# Reading a helical minibinder against an STAS domain

The target is the STAS domain-containing protein from Mycobacteriaceae.

Target sequence: MTSASAHQARRFAHRYGNPVTEYDGAELRVQCRQLATVVTISGRIDEKNIERVRQYAKRYVLAEKPFVLDLNEVTFFTSQGMSLLHCVDETCSTVGVEWCLIPSQSVRGMLRAFDGESAFPTADSTPDALNRFLETIHERRRLLPLLTKIA

Starting binder sequence: DPSEDVKEIEKYFDKALEKAMKSNNRSYLSQFFREFYFFKKEADKSGNPELRKIFDKIEEKVLKYFQ

Folding the sequences together gives this model.
């Protein structure tokens, strides 16, 4: 691949790919899937980047769409990072959408320190969270017609 | 069969509540609350007393869980 071809391929990927945003040791990306919006963060979440990380996640909580905050690749998570979890929880509650946290070991450690392991909705992986959202849709489709038929 | 449909709805929410309570995972509790109150609202709109009765009964269990 020539240098010019590599440059064109990079620009094409940027235009049509999932762009990565970096905030002082955190890499963030969003995937707007049919079933849910998935924000994935890797690296560090601490006092240096927490404000921007919060605003990024909040921006992608959308009406009528479940939200996944995937922190499985977060290797460093300070007490300041707890404000991200509260922010997402509050935003999802206000908007009226379900959400799920995918915690790394670092995130789990901070949750334990705050006695907050049950404070937020969690799953083991993004696929698990998406399967739970799908089950909800399937059960509504099965049960709602029964209720309206009775009425 | 309307009576079988009421039983199916009750069975589903009883099972869902039990699962949420045992999981010690807010994801299952949040899922239960959203679906339960969505369907309770629809049941209240229907005016059907048998539906109201099953949702009231399950809601009593919900309130007891948080006591």
């Amino acid at each position: 691949m020539t240098s010019a071809s590599a440059h064109q391929a990079r620009r094409f990927a940027h235009r049509y790919g999932n762009p990565v945003t970096e905030y002082d040791g955190a890499e963030l990306r969003v995937q707007c899937r049919q079933l849910a919006t998935v924000v994935t963060i890797s690296g560090r979440i601490d006092e240096k980047n927490i404000e921007r990380v919060r605003q990024y996640a909040k921006r992608y909580v959308l009406a009528e769409k479940p939200f996944v905050l995937d922190l499985n690749e977060v290797t460093f998570f300070t007490s300041q990072g707890m404000s991200l979890l509260h922010c997402v929880d509050e935003t999802c509650s206000t908007v009226g959408v379900e959400w799920c946290l995918i915690p790394s070991q670092s995130v789990r450690g901070m949750l334990r320190a705050f006695d907050g392991e049950s404070a937020f909705p969690t799953a083991d992986s993004t696929p698990d969270a998406l399967n739970r959202f799908l089950e909800t849709i399937h059960e509504r489709r099965r049960l709602l017609p029964l209720l309206t038929k009775i009425a | 069969d309307p009576s079988e449909d009421v039983k199916e709805i009750e069975k589903y929410f009883d099972k869902a509540l039990e699962k949420a309570m045992k999981s010690n995972n807010r994801s299952y509790l949040s899922q239960f609350f959203r679906e339960f109150y969505f369907f309770k609202k629809e049941a209240d709109k229907s005016g059907n007393p048998e539906l109201r009765k099953i949702f009231d009964k399950i809601e009593e269990k919900v309130l007891k869980y948080f006591q």

Every structure and every verdict here is computed, not measured: binding effects are judged from modelled complexes and the scores of their interfaces.

## The two outer helices and their turn

What happens to the starting design with alanine in place of Val6 on helix 1 and leucine in place of Phe39 on helix 2?

Result: this mutant is far inferior by the score, so both original residues stay. Val6 packs against the target's Ile150, and Phe39 covers Arg140, Leu143 and Leu144. The mutant has no trustworthy modelled placement, so its new contacts cannot be read. Both mutations shrink a nonpolar side chain, which may cost contact area, but the pair does not show which one matters.

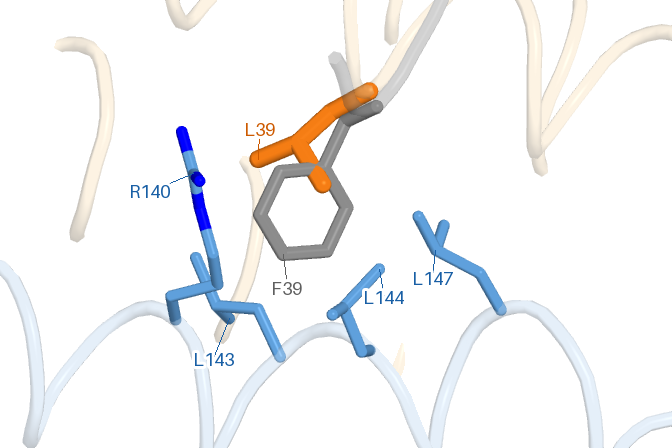
Leucine (orange) in place of the binder's Phe39 (gray), near the target's Arg140, Leu143, Leu144 and Leu147 (blue). The close-ups each come from a single predicted structure, whose polar contacts are dashed; only those that persist from model to model count as bonds in the text.

What if serine takes the place of Asn25, in the loop before helix 2, and alanine the place of Tyr28, near that helix's start?

Result: the double mutant is inferior to the best design so far, which remains the starting one. Asn25 only grazes Pro121, Thr122 and Arg132 of the target, while Tyr28 rests on Arg132. Alanine removes the aromatic ring, a plausible loss beside Arg132. Still, the mutations come together, and the model gives no reliable view of the new interface.

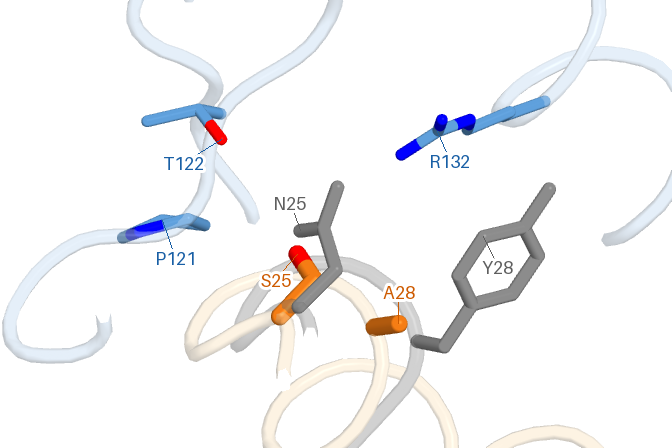
Serine in place of Asn25 and alanine in place of Tyr28, laid onto the earlier design's pose, with the target's Pro121, Thr122 and Arg132.

Lysine and arginine are both positively charged. Can lysine in place of Arg34, midway along helix 2, do the same job?

Result: no, the mutation is expected to hurt badly, and Arg34 stays. Its side chain hydrogen-bonds to the backbone of the target's Gly96 and lies against Val97 and Glu98. The lysine mutant yields no dependable pose. Since the charge is unchanged, the likelier loss is arginine's broader, flatter end group, which can form more hydrogen bonds.

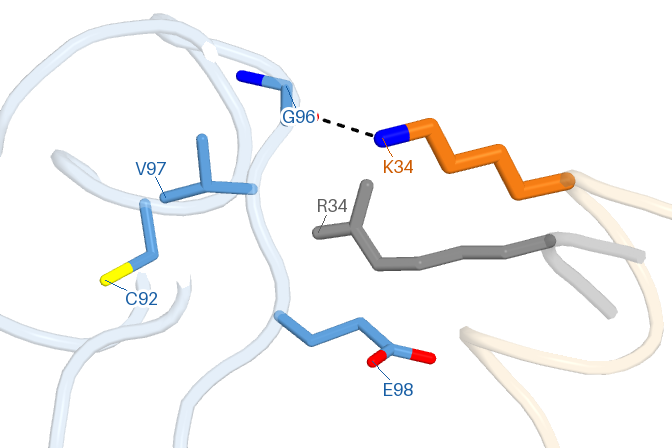
Lysine in place of Arg34, with the target's Cys92, Gly96, Val97 and Glu98.

## The far end and the middle of helix 2

Near the far end of helix 2, what does valine do in place of Ser46?

Result: the mutant is superior by the score and becomes the best design so far, so Val46 is carried forward. Ser46 touches the target's Ala151; Val46 keeps that contact and adds Leu147. Elsewhere, the binder's Leu51 gains Leu147 while Glu42 loses it. A nonpolar side chain probably suits these nonpolar neighbours better than a small polar one.

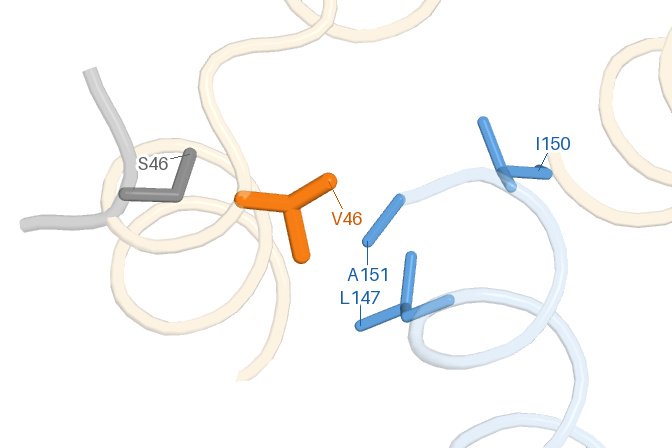
Valine in place of Ser46, with the target's Leu147, Ile150 and Ala151.

Back in the loop before helix 2, does histidine in place of Asn24 change anything?

Result: the mutant is about level with the best design so far, and Asn24 is kept. Asn24 merely brushes the target's Ser118, and His24 holds no lasting contact at all. Nearby, the binder's Ser27 gains a hydrogen bond to Arg132. With so little contact to lose, a flat outcome is unsurprising.

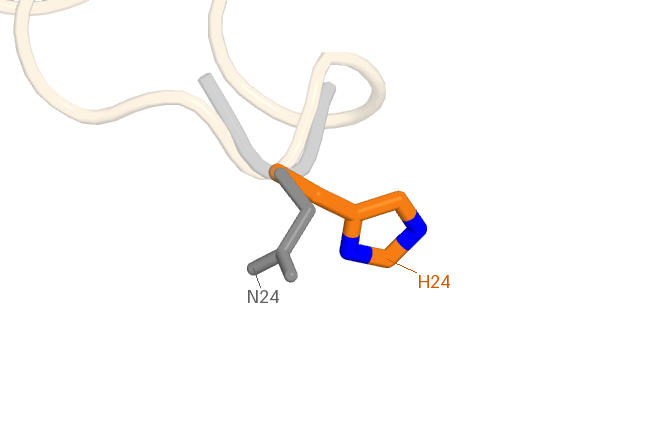
Histidine in place of Asn24, with the old binder laid onto the new pose and no target residue close enough to be drawn.

Gln31 sits in the middle of helix 2. Would histidine, also polar but ringed, serve better there?

Result: neither better nor worse to any clear degree, so Gln31 remains. In this model Gln31 makes only light contact with the target's Glu98, Arg132 and Thr136. His31 hydrogen-bonds to Glu98 and packs against Thr136. These look like gains, yet the score does not reward them, and the contacts do not explain why.

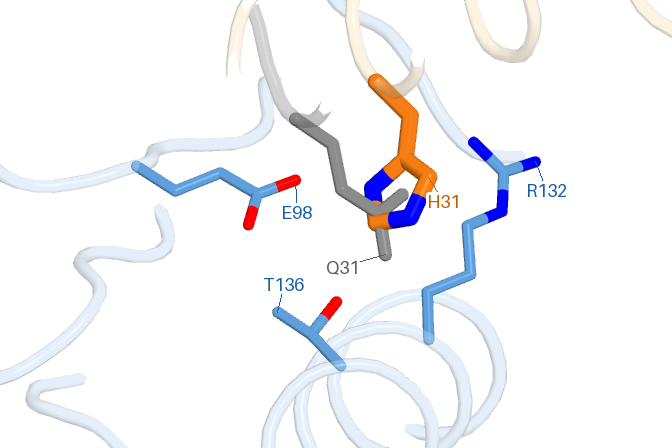
Histidine in place of Gln31, with the target's Glu98, Arg132 and Thr136.

## Phe38, Phe39 and the edge of helix 3

What follows when leucine takes the place of Phe38 on helix 2?

Result: the mutant is inferior by the score, and Phe38 stays in the best design so far. Phe38 packs on the target's Arg140 and Leu144; Leu38 only skims Arg140. The binder also loses Asp5's salt bridge, a pairing of opposite charges, with Lys149, plus contacts from Ile9 and Arg34. Ala43 and Val46 gain some packing. The smaller side chain may simply cover less of the target.

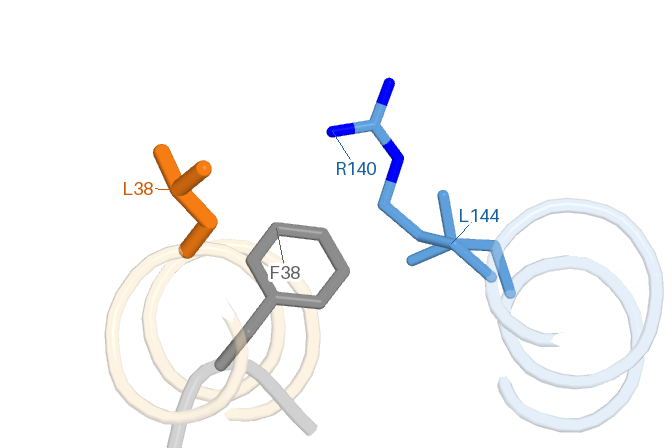
Leucine in place of Phe38, with the target's Arg140 and Leu144.

Leucine in place of Phe39 returns, now with methionine in place of Ser30. Does the new partner change the picture?

Result: the pair is expected to hurt severely, and neither mutation is kept. Ser30 has no steady contact with the target, whereas Phe39 again covers Arg140, Leu143 and Leu144. No pose of the mutant can be trusted. Losing the aromatic ring at 39 is a reasonable suspect, but methionine's share is unknown.

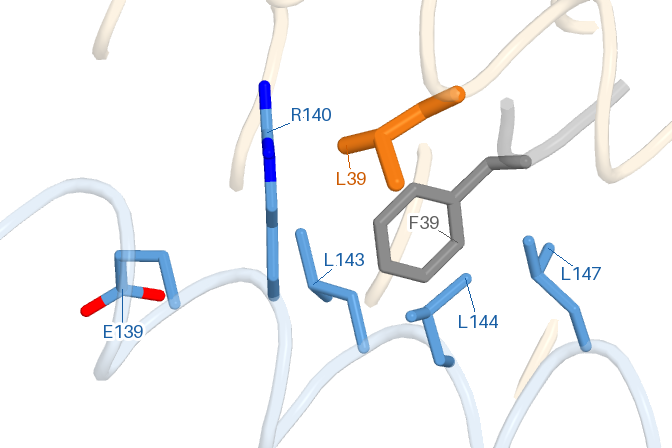
Leucine in place of Phe39, with the target's Glu139, Arg140, Leu143, Leu144 and Leu147.

Now two trims at once: alanine in place of Ser27 at the start of helix 2, and alanine in place of Leu51 on helix 3. What do they do?

Result: together they are superior by the score, and both are carried forward. Ala27 keeps Ser27's packing on the target's Pro121. Ala51 nearly lets go of Leu147 and loses Ile150. In exchange, Ile9 reaches Leu143, Ala43 reaches Leu147, and Asn48 hydrogen-bonds to Leu147's backbone, though Asp5 loses its salt bridge with Lys149. The smaller side chains may allow a better overall fit; which one helps is not known.

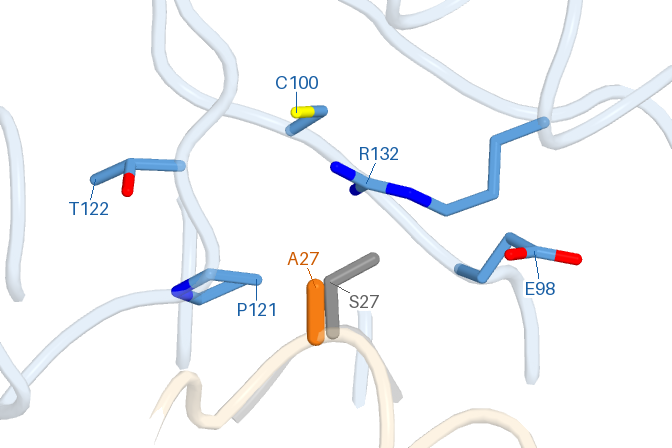
Alanine in place of Ser27, with the target's Glu98, Cys100, Pro121, Thr122 and Arg132.

Position 38 lies near the target's positively charged Arg140. Could glutamate in place of Phe38 exploit that?

Result: the mutant is far inferior to the best design so far, so Phe38 stays. Phe38 packs on both Arg140 and Leu144. With glutamate, the model finds no convincing arrangement, so no salt bridge can be claimed. A charged side chain is probably a poor exchange for a nonpolar one here.

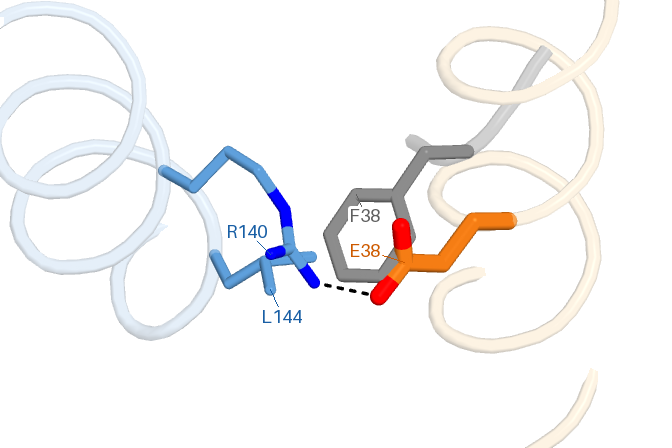
Glutamate in place of Phe38, with the target's Arg140 and Leu144.

What about isoleucine, nonpolar but not aromatic, in place of Phe39?

Result: this single mutation is expected to hurt, and Phe39 is retained. Phe39 touches Arg140, Leu143 and Leu144; Ile39 holds Leu144 and gains Leu147 but drops the other two. Ile9 also loses Leu143, while Glu8 gains packing on Arg142. Here no second mutation clouds the reading: the smaller, ringless side chain seems unable to span the same patch.

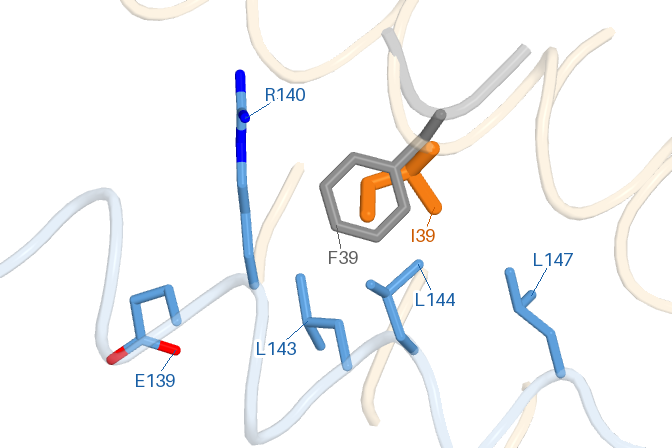
Isoleucine in place of Phe39, with the target's Glu139, Arg140, Leu143, Leu144 and Leu147.

## The loop after helix 2 and the charged rim

Does a large aromatic help in the loop after helix 2, with tryptophan in place of Asn48?

Result: the score barely moves, and Asn48 stays. Asn48 hydrogen-bonds to the backbone of the target's Leu147 and packs on Ile150. Trp48 keeps only the packing. Asp5 regains its salt bridge with Lys149, but Ile9 loses Leu143. Perhaps these gains and losses roughly cancel.

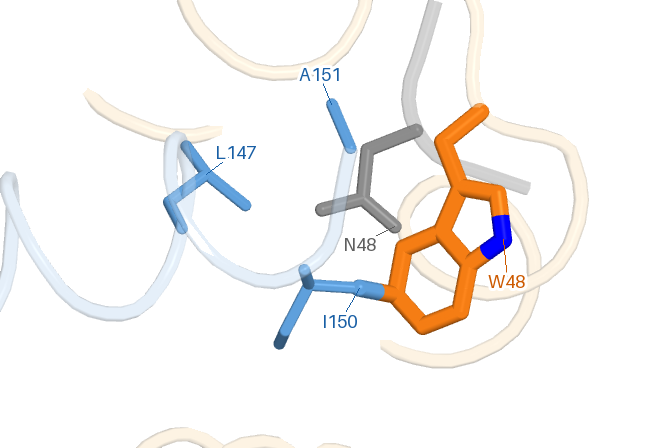
Tryptophan in place of Asn48, with the target's Leu147, Ile150 and Ala151.

How much does the negative charge of Glu8 on helix 1 matter, if glutamine takes its place?

Result: little, by the score; the mutant is on a par with the best design so far, which keeps Glu8. Glutamine is neutral, so the salt bridge with the target's Arg142 disappears, while packing on Leu146 survives. Ile9 loses Leu143. The salt bridge apparently adds little to the predicted binding.

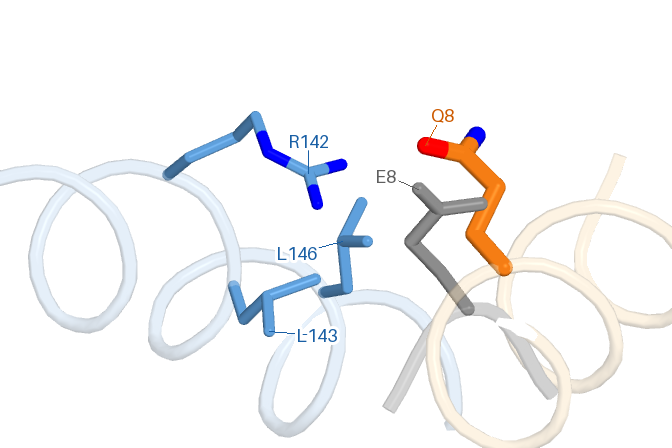
Glutamine in place of Glu8, with the target's Arg142, Leu143 and Leu146.

At the start of helix 2, can tryptophan in place of Arg26 trade charge for aromatic bulk?

Result: the trade is inferior by the score, and Arg26 stays. Arg26 forms a salt bridge with the target's Asp89, hydrogen-bonds to Ala119's backbone and packs on Phe120 and Pro121. Trp26 packs on Ser118 and Ala119 instead. Elsewhere, Pro2 gains Ala151 and Ile9 loses Leu143. Bulk probably cannot replace the lost charge pairing.

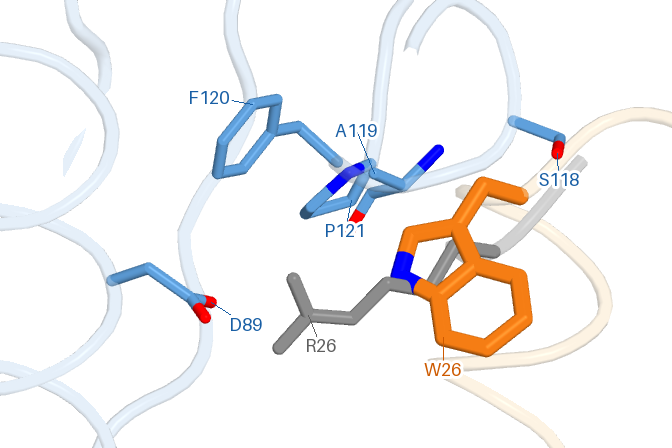
Tryptophan in place of Arg26, with the target's Asp89, Ser118, Ala119, Phe120 and Pro121.

## Helix 2 revisited

Leucine in place of Phe38 comes up again, now beside Ala27, Val46 and Ala51. Is the answer the same as before?

Result: no, this time the mutant is superior by the score and Leu38 is carried forward. It keeps the contact with Arg140 and gives up Leu144. Around it, Glu8 gains Leu143, Gln31 packs on Thr136 and Glu42 gains Leu147. The surroundings evidently matter, perhaps because the alanines at 27 and 51 let the smaller side chain settle differently.

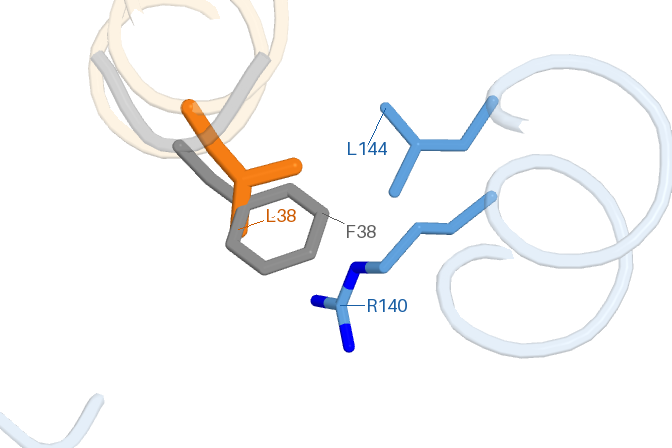
Leucine in place of Phe38, with the target's Arg140 and Leu144.

What if the charge of Arg26 is reversed, with glutamate in its place?

Result: the mutation is expected to hurt, so Arg26 remains. Glu26 still packs on Phe120 and Pro121, but both the salt bridge with Asp89 and the hydrogen bond to Ala119's backbone vanish. Two negative charges, Glu26 and the target's Asp89, would likely repel.

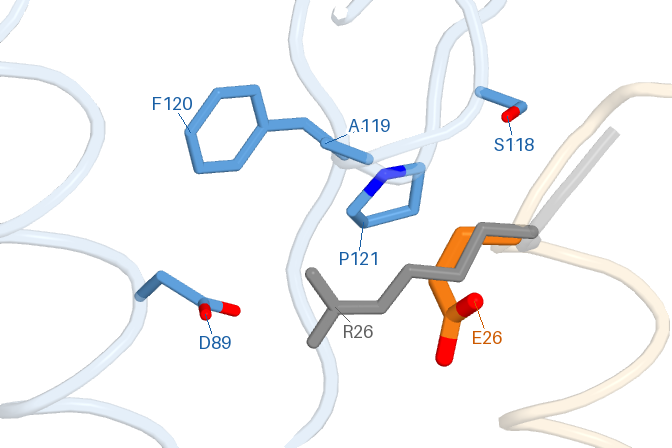
Glutamate in place of Arg26, with the target's Asp89, Ser118, Ala119, Phe120 and Pro121.

Consider phenylalanine in place of Gln31 together with isoleucine in place of Leu38. Does more nonpolar surface pay?

Result: the double mutant is far inferior to the best design so far, and neither mutation is kept. Phe31 still packs on Thr136 but cannot keep Gln31's side-chain hydrogen bond to it. Ile38 swaps Arg140 for Leu144. The whole pose shifts, Glu8 and Ile9 lose Leu143, and Asn25 loses its hydrogen bond to Thr122's backbone. The blame cannot be divided between the two.

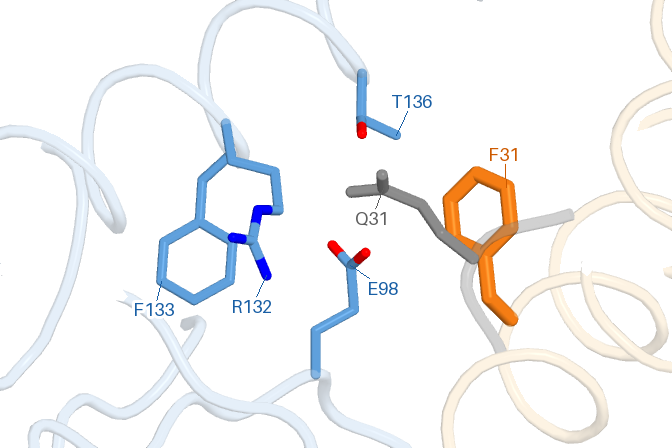
Phenylalanine in place of Gln31, with the target's Glu98, Arg132, Phe133 and Thr136.

Does isoleucine, one carbon larger, improve on Val46?

Result: the two are about equal by the score, and Val46 stays. Ile46 packs on Leu147 and Thr148, where Val46 now only grazes Leu147. Val6 and Asn48 also gain contacts with Ile150. Against that, Ile9 loses Leu143, Arg26 loses Phe120 and Glu42 loses Leu147. Local gains may be offset by losses elsewhere.

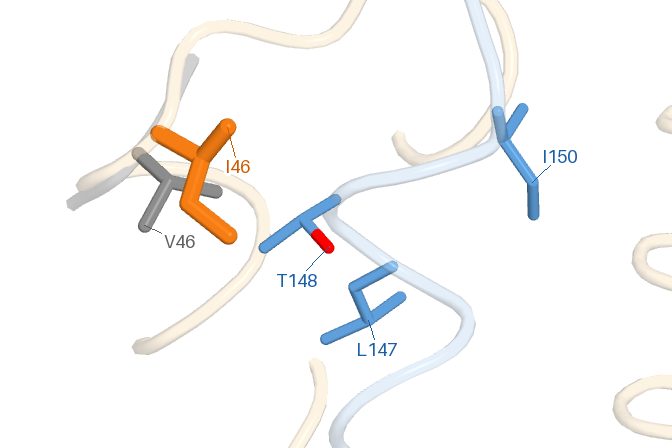
Isoleucine in place of Val46, with the target's Leu147, Thr148 and Ile150.

Can lysine stand in place of Tyr28?

Result: the mutant is far inferior by the score, and Tyr28 stays. Tyr28 packs on the target's Arg132; Lys28 finds no steady contact. Asn25, Arg26 and Ala27 pick up new contacts, but Glu8 and Ile9 lose Leu143 and Asn25 loses its hydrogen bond to Thr122's backbone. Lysine lacks the ring and shares Arg132's positive charge, so repulsion is likely.

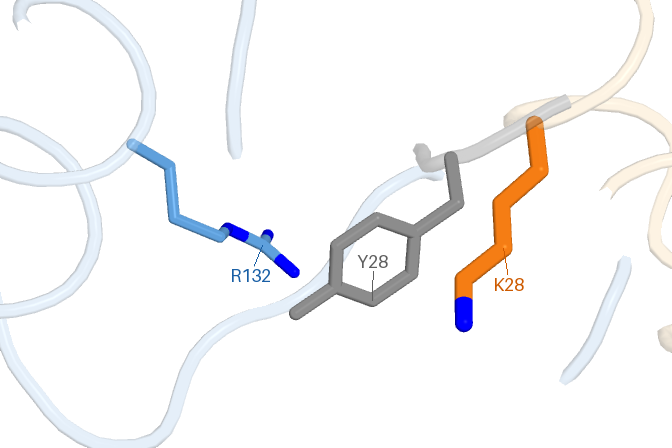
Lysine in place of Tyr28, with the target's Arg132.

## The best design and what this target wants

Final binder sequence: DPSEDVKEIEKYFDKALEKAMKSNNRAYLSQFFREFYLFKKEADKVGNPEARKIFDKIEEKVLKYFQ

The best design overall carries Ala27, Leu38, Val46 and Ala51, and is far superior to the starting one by the score.

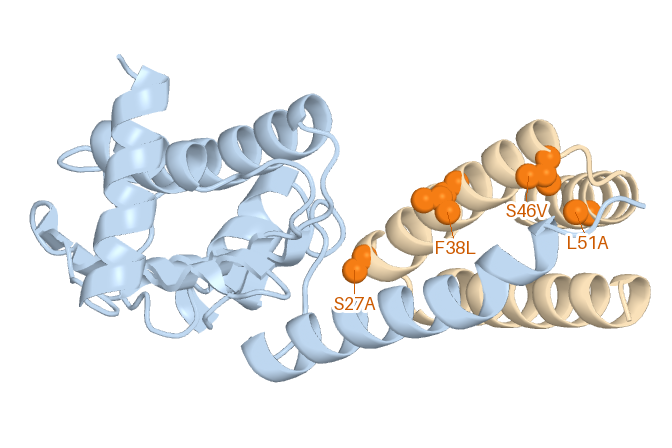
The whole final complex, with the target pale blue, the binder pale orange and the side chains that differ from the start as orange spheres.

The predictions favor a binder whose helix 2 does most of the work. Position 39 wants phenylalanine over the target's Arg140, Leu143 and Leu144: isoleucine alone is inferior, and leucine fails in both pairs. Position 28 wants an aromatic against Arg132, and lysine is to be avoided. Position 26 wants arginine for Asp89 and Ala119's backbone, not tryptophan or glutamate. Position 34 wants arginine near Gly96 and Glu98; lysine is no substitute.

Position 38 should be nonpolar, never glutamate, but whether leucine beats phenylalanine depends on the rest of the binder. Position 46 favors a modest nonpolar side chain, valine or isoleucine, near Leu147. Alanines at 27 and 51 look favorable as a pair, with their separate effects unresolved. Positions 8, 24 and 48 tolerate the single changes tried, as 31 does histidine; phenylalanine at 31 is doubtful, having been tried only alongside isoleucine at 38.

The broader lesson is to protect the aromatic and arginine anchors first, then adjust the size of the nonpolar side chains around them, and to retest a mutation when its surroundings change.